Scientist: The target is a DUF3892 domain-containing protein from Candidatus Saccharibacteria: MAVRIRAITKPEGDERYEAISHYWANDVRGILIPLERNWFIDWLDANGTYAFVSEDGDEARCDVKYNGHVRFLQTRADASRANNLLNLPRKRL

The starting nanobody, numbered sequentially along its chain, is: QVQLVESGGGLVQAGGSLRLSCAASERTSSIAAMGWFRQAPGKEREFVAAIFYLGDNTDYADSVKGRFTISRDNNKNTISLQMNSLKPEDTAVYYCAARSSGSNFRGAESYDHWGQGTQVTVSS

Co-folded model of the target and the binder:
């Protein structure tokens, strides 16, 4: 089952996708929990599924990207601004 | 503040079974996984099993795979450890632990909350 990301953790002022350290999603109990980036990407792969954003009723799938140093999730380029990972609410750990 | 309470420890003969339980004092958004560690006399605390609340993910130490089963109660923030085919080397204090994020489950340093421990003794 695909995972809806509802919030992100990242340093203030850093607007790069690779700066996101945690993705937040509802768990099987319905509780919003933080998911560490590398672990979550491994989890998505192990479960044969993907993450998405859905802030305006439409869905925007996230792809796994690699910049030569770190893996990260990135919203597909044709997504609306509302459905961009970088526009999600911020949460601190 | 999360408080963890273990139960179910005791003395059992080799080949026997025990079921441990752990209850968290409250449901919180800061618990992403729960698990069990154990510490035998003269040894370091070691990972036993963990259950993760995103999906039905579980993880087990190689030494207990196939013999131990971690499960989640239908009640929130309660886990159990079914221990079958017990061996004398399973003798230890078993600690329930909880953590706030989905990350490496095997490191004790990654767990934010700990129970007081329950003794499991397996006689030969």
């Amino acid at each position: 089952m695909a995972v809806r990301i509802r919030a992100i953790t990242k340093p203030e002022g850093d607007e790069r996708y690779e700066a996101i350290s945690h993705y937040w999603a509802n768990d099987v109990r319905g509780i919003l929990i933080p998911l560490e980036r590398n672990w979550f990407i491994d989890w998505l792969d192990a479960n044969g599924t993907y993450a998405f954003v859905s802030e305006d009723g439409d869905e925007a799938r996230c792809d796994v990207k690699y910049n030569g140093h770190v893996r990260f999730l990135q919203t597909r380029a044709d997504a609306s601004r509302a459905n961009n990972l970088l526009n999600l609410p911020r949460k601190r750990l | 503040q999360v408080q963890l309470v273990e139960s179910g420890g005791g003395l059992v003969q080799a080949g026997g079974s025990l079921r441990l339980s752990c209850a968290a004092s409250e449901r919180t958004s800061s618990i992403a996984a729960m698990g069990w560690f154990r510490q035998a006399p003269g040894k370091e605390r070691e990972f036993v099993a963990a259950i993760f609340y995103l999906g039905d993910n579980t993880d087990y130490a190689d030494s207990v795979k196939g013999r131990f089963t971690i499960s989640r109660d239908n009640n929130k923030n309660t886990i159990s450890l079914q221990m079958n085919s017990l061996k004398p080397e399973d003798t230890a204090v078993y600690y329930c632990a909880a953590r706030s994020s989905g990350s490496n489950f095997r490191g004790a340093e990654s767990y934010d909350h700990w129970g007081q421990g329950t003794q499991v003794t397996v006689s030969s």

Colleague: All the structures and effects we discuss are model predictions, and none has been tested experimentally.

Scientist: What would you expect from Ser103→Phe in the binder's CDR3?

Colleague: Weaker binding, likely. Neither the starting design nor this mutant settles into a reliable pose, so no contact explains the drop. Trading a small hydroxyl for a bulky aromatic ring may simply ask too much of this loop position.

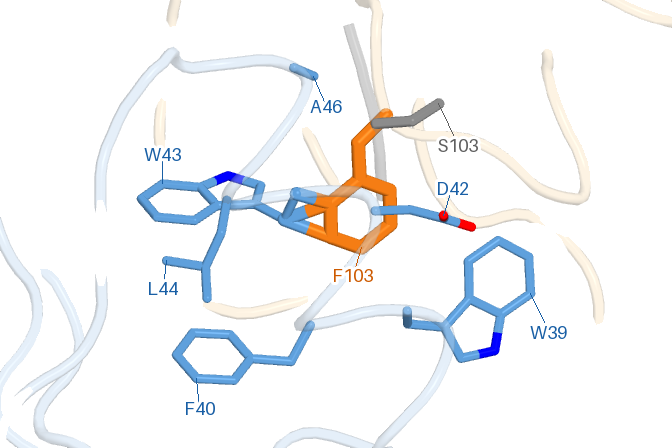
Binder Ser103→Phe near target Trp39, Asp42 and Trp43, with the old binder laid onto the new pose, the old side chain gray, the new one orange and target residues blue. Dashes in these pictures mark polar contacts in a single prediction; the text follows the consensus of the predictions, so the two can differ.

Scientist: Would a Ser103→Trp mutant beat the parent?

Colleague: Probably not; it is predicted to fall short. Its placement on the target is uncertain too. Tryptophan is larger still than phenylalanine, so the pair suggests that bulk is unwelcome here.

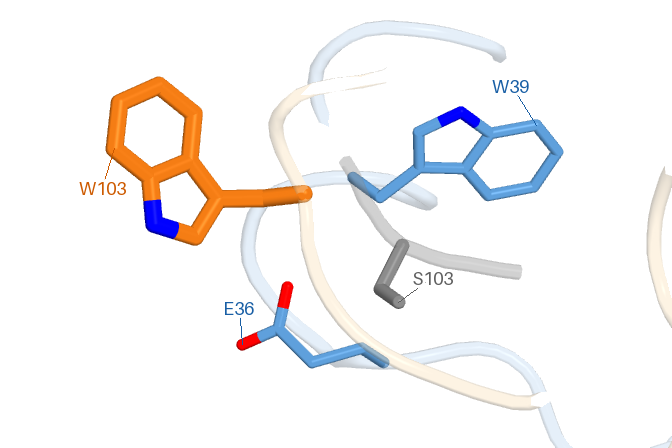
Binder Ser103→Trp with target Glu36 and Trp39.

Scientist: Does Ser29→Thr in CDR1 make it bind better?

Colleague: No, predicted binding stays about the same. The parent offers no dependable contacts for comparison, and the threonine only grazes the target's Ile31 and Leu32. Its extra methyl group apparently buries too little to matter, so we keep serine.

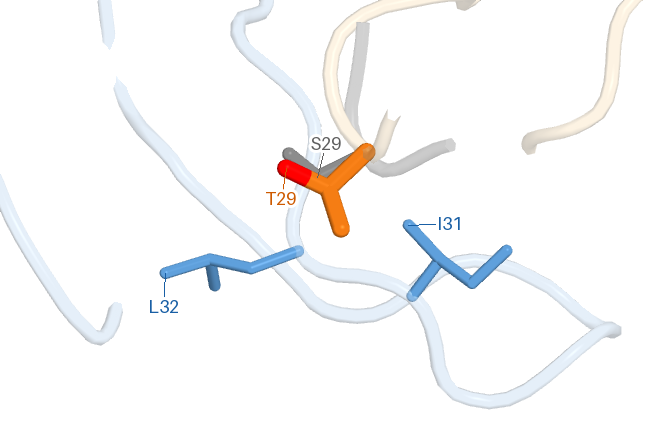
Binder Ser29→Thr with target Ile31 and Leu32.

Scientist: Can you tell me whether Gly102→Pro in CDR3 improves or worsens binding?

Colleague: It worsens it, in the prediction. The pose is unresolved with either residue, so I can only offer chemistry. Proline restricts the backbone and has no amide hydrogen to donate, and either property could hinder a loop that needs to lie against the target.

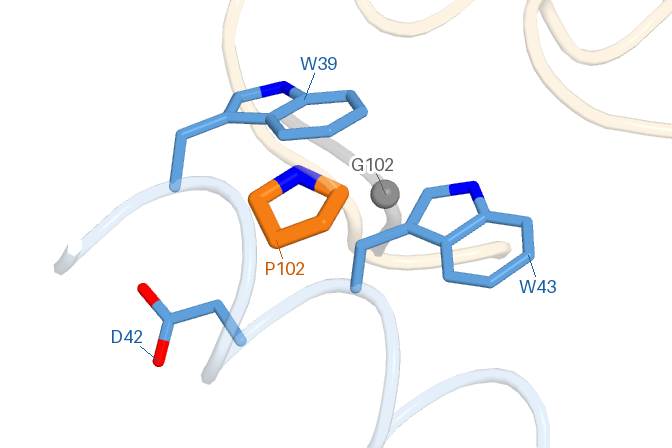
Binder Gly102→Pro near target Trp39, Asp42 and Trp43, with the old binder laid onto the new pose.

Scientist: What should I expect from Tyr53→Lys in CDR2?

Colleague: Expect weaker binding. A broad aromatic ring gives way to a flexible, positively charged chain, which might remove a useful packing surface. With neither version docked convincingly, that is only an inference.

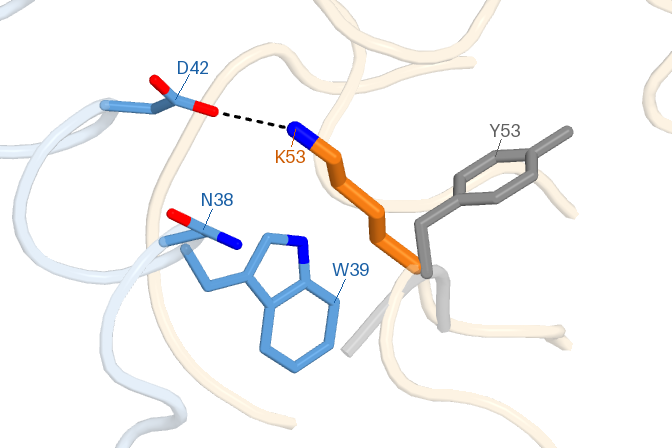
Binder Tyr53→Lys near target Asn38, Trp39 and Asp42, with the old binder laid onto the new pose.

Scientist: If Arg27→Leu were built into CDR1, would it outdo the parent?

Colleague: Probably not; they come out even in the model. The arginine has no position I can trust relative to the target, and the leucine just brushes the target's Ile31. A hydrophobic side chain presumably earns little from such a glancing contact, and arginine stays.

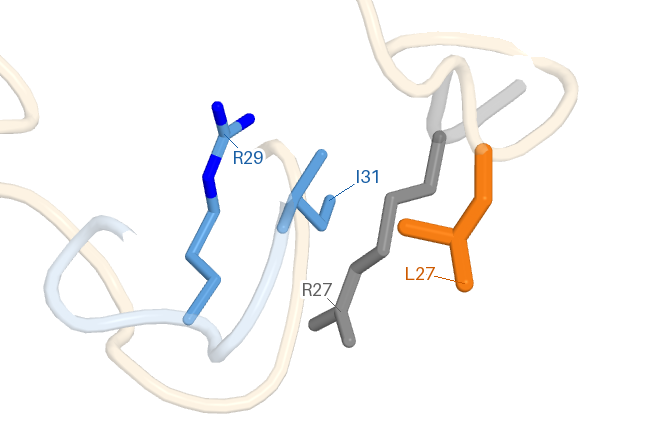
Binder Arg27→Leu with target Arg29 and Ile31.

Scientist: Does Ala32→Ile, also in CDR1, help?

Colleague: No, computed binding is about unchanged. The larger, branched side chain leaves the docking as uncertain as before, so there are no contacts to interpret. We still have the starting design as the parent.

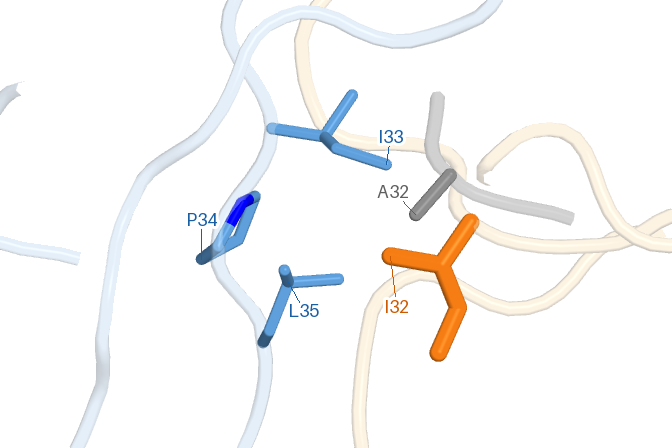
Binder Ala32→Ile with target Ile33, Pro34 and Leu35.

Scientist: Is Ser101→Phe in CDR3 better or worse for binding?

Colleague: Worse, by the prediction. Again no clear binding arrangement emerges before or after. The ring may be too large for this spot, though there are no reliable contacts to confirm it.

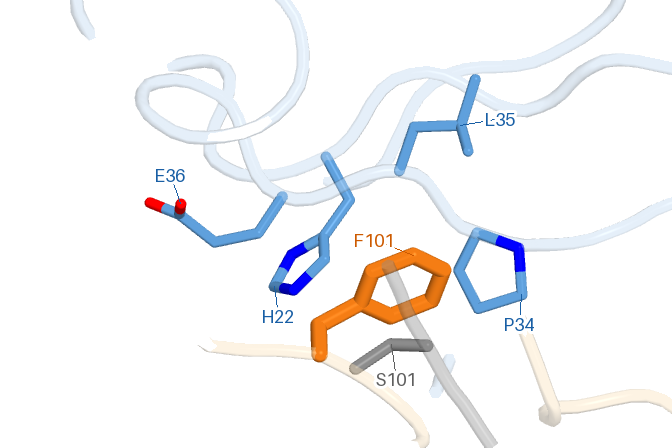
Binder Ser101→Phe with target His22, Pro34, Leu35 and Glu36.

Scientist: And what would you expect from Ser101→Val?

Colleague: Stronger binding, probably. The serine version has no settled pose, but this mutant does, with the valine resting against the target's Pro34. A compact hydrophobic side chain suits proline's nonpolar ring, and valine's preference for an extended backbone may help it lie along that target strand. Given the phenylalanine result, size seems to matter as well as hydrophobicity. The Val101 mutant becomes the parent.

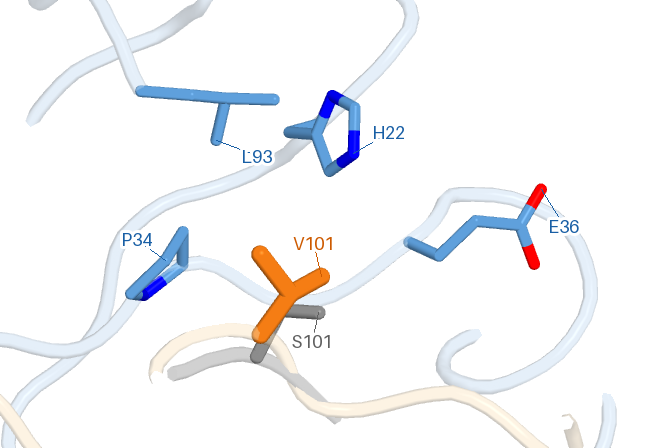
Binder Ser101→Val with target His22, Pro34, Glu36 and Leu93.

Scientist: Would adding Ser103→Thr beat that parent?

Colleague: Probably not; I'd expect a tie. The parent's Ser103 lightly touches the target's Glu36 and Trp39, while threonine only skims Trp39. It keeps the hydroxyl and stays small, which may be why it is tolerated, but it adds no substantial packing. Serine remains.

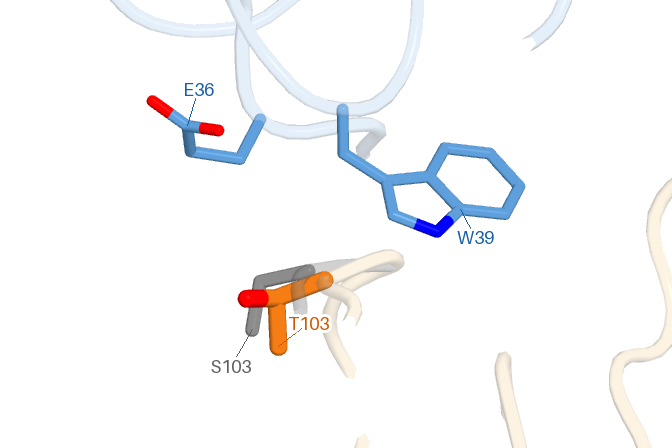
Binder Ser103→Thr with target Glu36 and Trp39.

Scientist: Does Ala32→Tyr make the binder bind better?

Colleague: No, it is predicted to bind far worse. In the parent, Ala32 sits against the target's Ile33, and with tyrosine the model can no longer place the binder reliably. A spot that fits a methyl group probably lacks room for a phenol ring. Isoleucine was neutral, so some growth may be tolerable, although that comparison involved a parent with no clear pose.

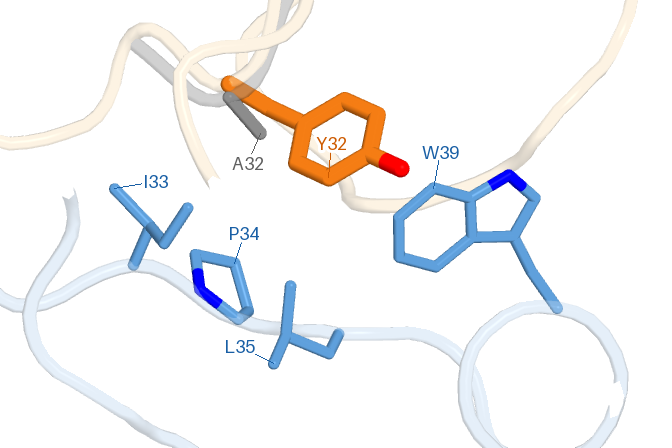
Binder Ala32→Tyr with target Ile33, Pro34, Leu35 and Trp39.

Scientist: Which way does Ser103→Arg move binding?

Colleague: Down, in the model. Serine's light contacts with the target's Glu36 and Trp39 give way to an uncertain pose. You might hope for a salt bridge to that glutamate, but none is established. Arginine, phenylalanine and tryptophan all do worse here while threonine holds level, which points to size as the likely problem.

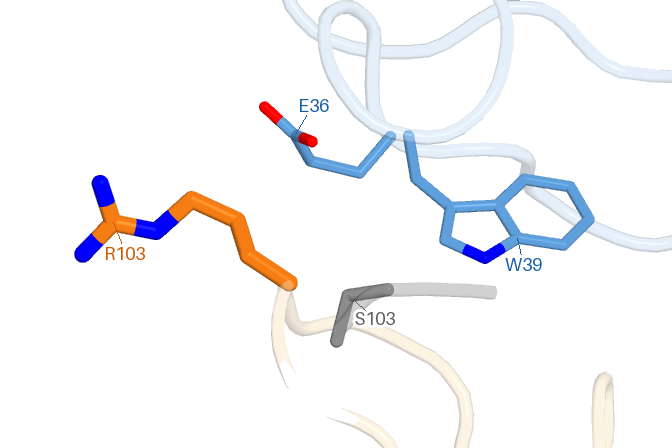
Binder Ser103→Arg with target Glu36 and Trp39.

Scientist: What would you expect if Tyr53→Glu were applied?

Colleague: Much weaker binding, likely. The parent's Tyr53 packs against Asp27 and Arg29 in the target, and its backbone hydrogen-bonds to the backbone of the target's Val28. With glutamate, the whole pose becomes doubtful. Its charge could be repelled by Asp27, but lysine also did worse earlier, so losing the ring's flat packing surface is the explanation that better covers both.

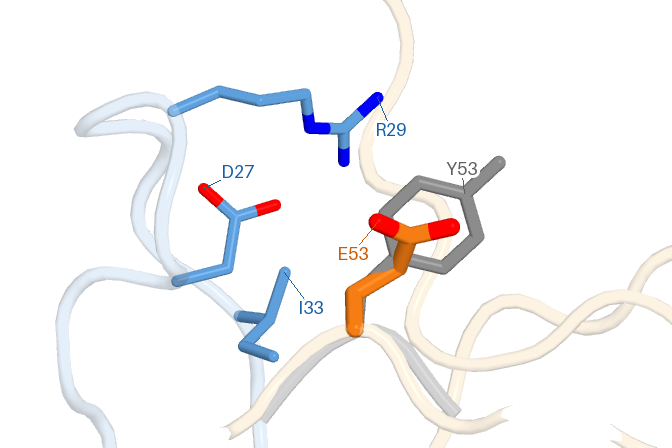
Binder Tyr53→Glu with target Asp27, Arg29 and Ile33.

Scientist: Assuming Gly102→Ala were built, would it beat the parent?

Colleague: Most likely yes, and by a large predicted margin. The glycine already forms backbone-to-backbone hydrogen bonds with the target's Pro34 and Glu36. Alanine keeps them and adds packing against the target's Leu35 and Trp39. Over in CDR1, the binder's Ser29 also gains packing against the target's Ile31.

Scientist: Why would one methyl group matter so much?

Colleague: It plausibly fills a small hydrophobic gap while making the loop less floppy. Unlike proline, alanine also keeps the amide hydrogen available for pairing with the target strand. This mutant, carrying Val101 and Ala102, is now the parent.

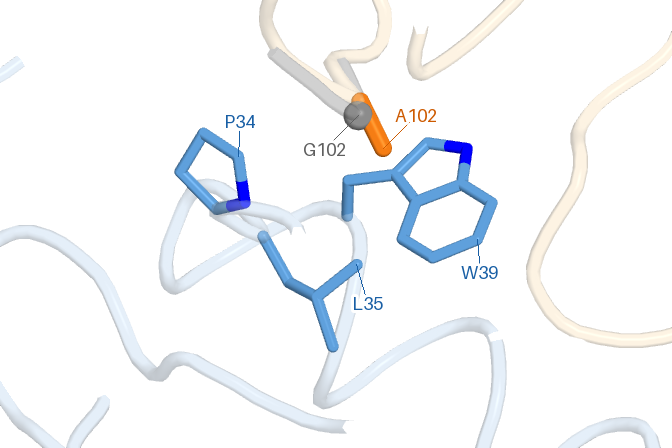
Binder Gly102→Ala with target Pro34, Leu35 and Trp39.

Scientist: Does Leu54→Gly in CDR2 improve binding?

Colleague: No, predicted binding falls sharply. Leu54 nestles among the target's Leu35 and the helix residues Trp39, Phe40 and Trp43, and its backbone hydrogen-bonds to Trp43. The glycine mutant has no dependable pose. Removing the side chain presumably leaves that hydrophobic patch unfilled and loosens the loop as well.

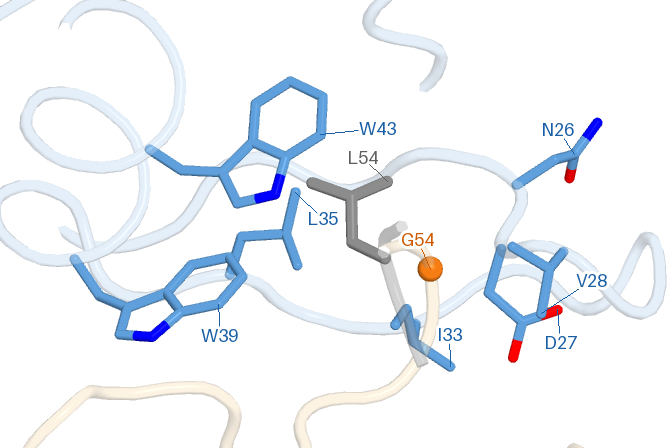
Binder Leu54→Gly with target Leu35, Trp39 and Trp43, the mutant laid onto the parent's pose.

Scientist: Can you tell me whether Asp56→Gly, in the same loop, helps or hurts?

Colleague: Neither; the prediction looks neutral. Position 56 makes no consistent contact with the target as aspartate or glycine. Elsewhere, the binder's Ser29 loses its packing on the target's Ile31, and Leu54 loses its backbone hydrogen bond to the target's Trp43. The contacts don't explain why those losses cost so little. The mutation is not carried forward.

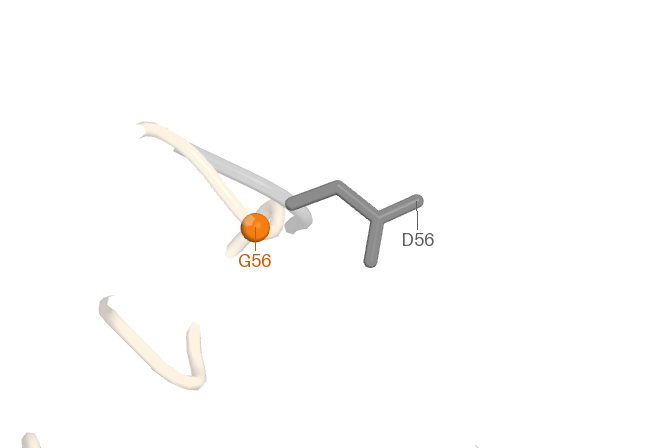
Binder Asp56→Gly, with no target residue close enough to be drawn.

Scientist: So which design is best overall?

Colleague: The one combining Ser101→Val and Gly102→Ala. It is predicted to bind far better than the starting nanobody, and its interface is modelled with confidence. Its sequence is: QVQLVESGGGLVQAGGSLRLSCAASERTSSIAAMGWFRQAPGKEREFVAAIFYLGDNTDYADSVKGRFTISRDNNKNTISLQMNSLKPEDTAVYYCAARSVASNFRGAESYDHWGQGTQVTVSS

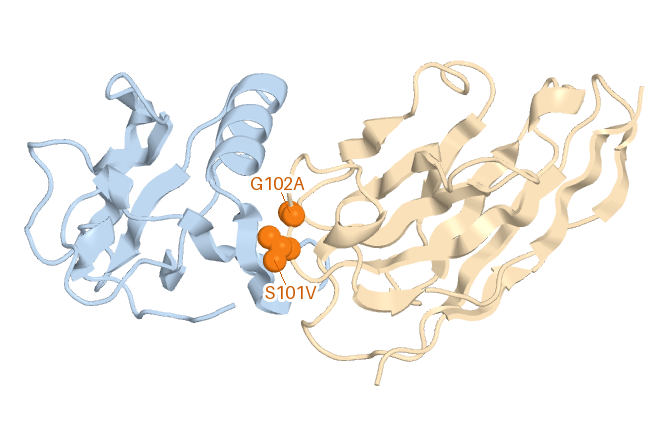
The whole final complex, with the target pale blue, the binder pale orange and the side chains that differ from the start shown as orange spheres.

Scientist: What does this target want from a binder?

Colleague: The predictions favor backbone pairing along the target's strand from Pro34 to Glu36, together with hydrophobic packing on that strand and the helix bearing Trp39 and Trp43. In CDR3, that means a compact nonpolar residue like valine at 101 against Pro34, and alanine at 102, whose backbone pairs with the strand while its methyl meets Leu35 and Trp39. Position 103 does best small, like the serine that packs on Glu36 in the final design.

In CDR2, the predictions favor tyrosine at 53 against the target's Asp27 and Arg29, and leucine at 54 in the patch formed by Leu35, Trp39, Phe40 and Trp43. In CDR1, alanine at 32 fits against the target's Ile33.

Other binder residues support the modelled interface, though no mutant probes them. Phe52 and Asn104 pack on the target's Trp39, Asn104 hydrogen-bonds to Asp42, and Asn57 both packs on and hydrogen-bonds to Trp43. The backbone of the binder's Ile31 hydrogen-bonds to the target's Arg29.

The changes tried at binder positions 27, 29 and 56 make little predicted difference. What the predictions disfavor is an aromatic ring at 32 or 101, a large side chain at 103, proline at 102, a charged replacement for Tyr53, and stripping the side chain from Leu54.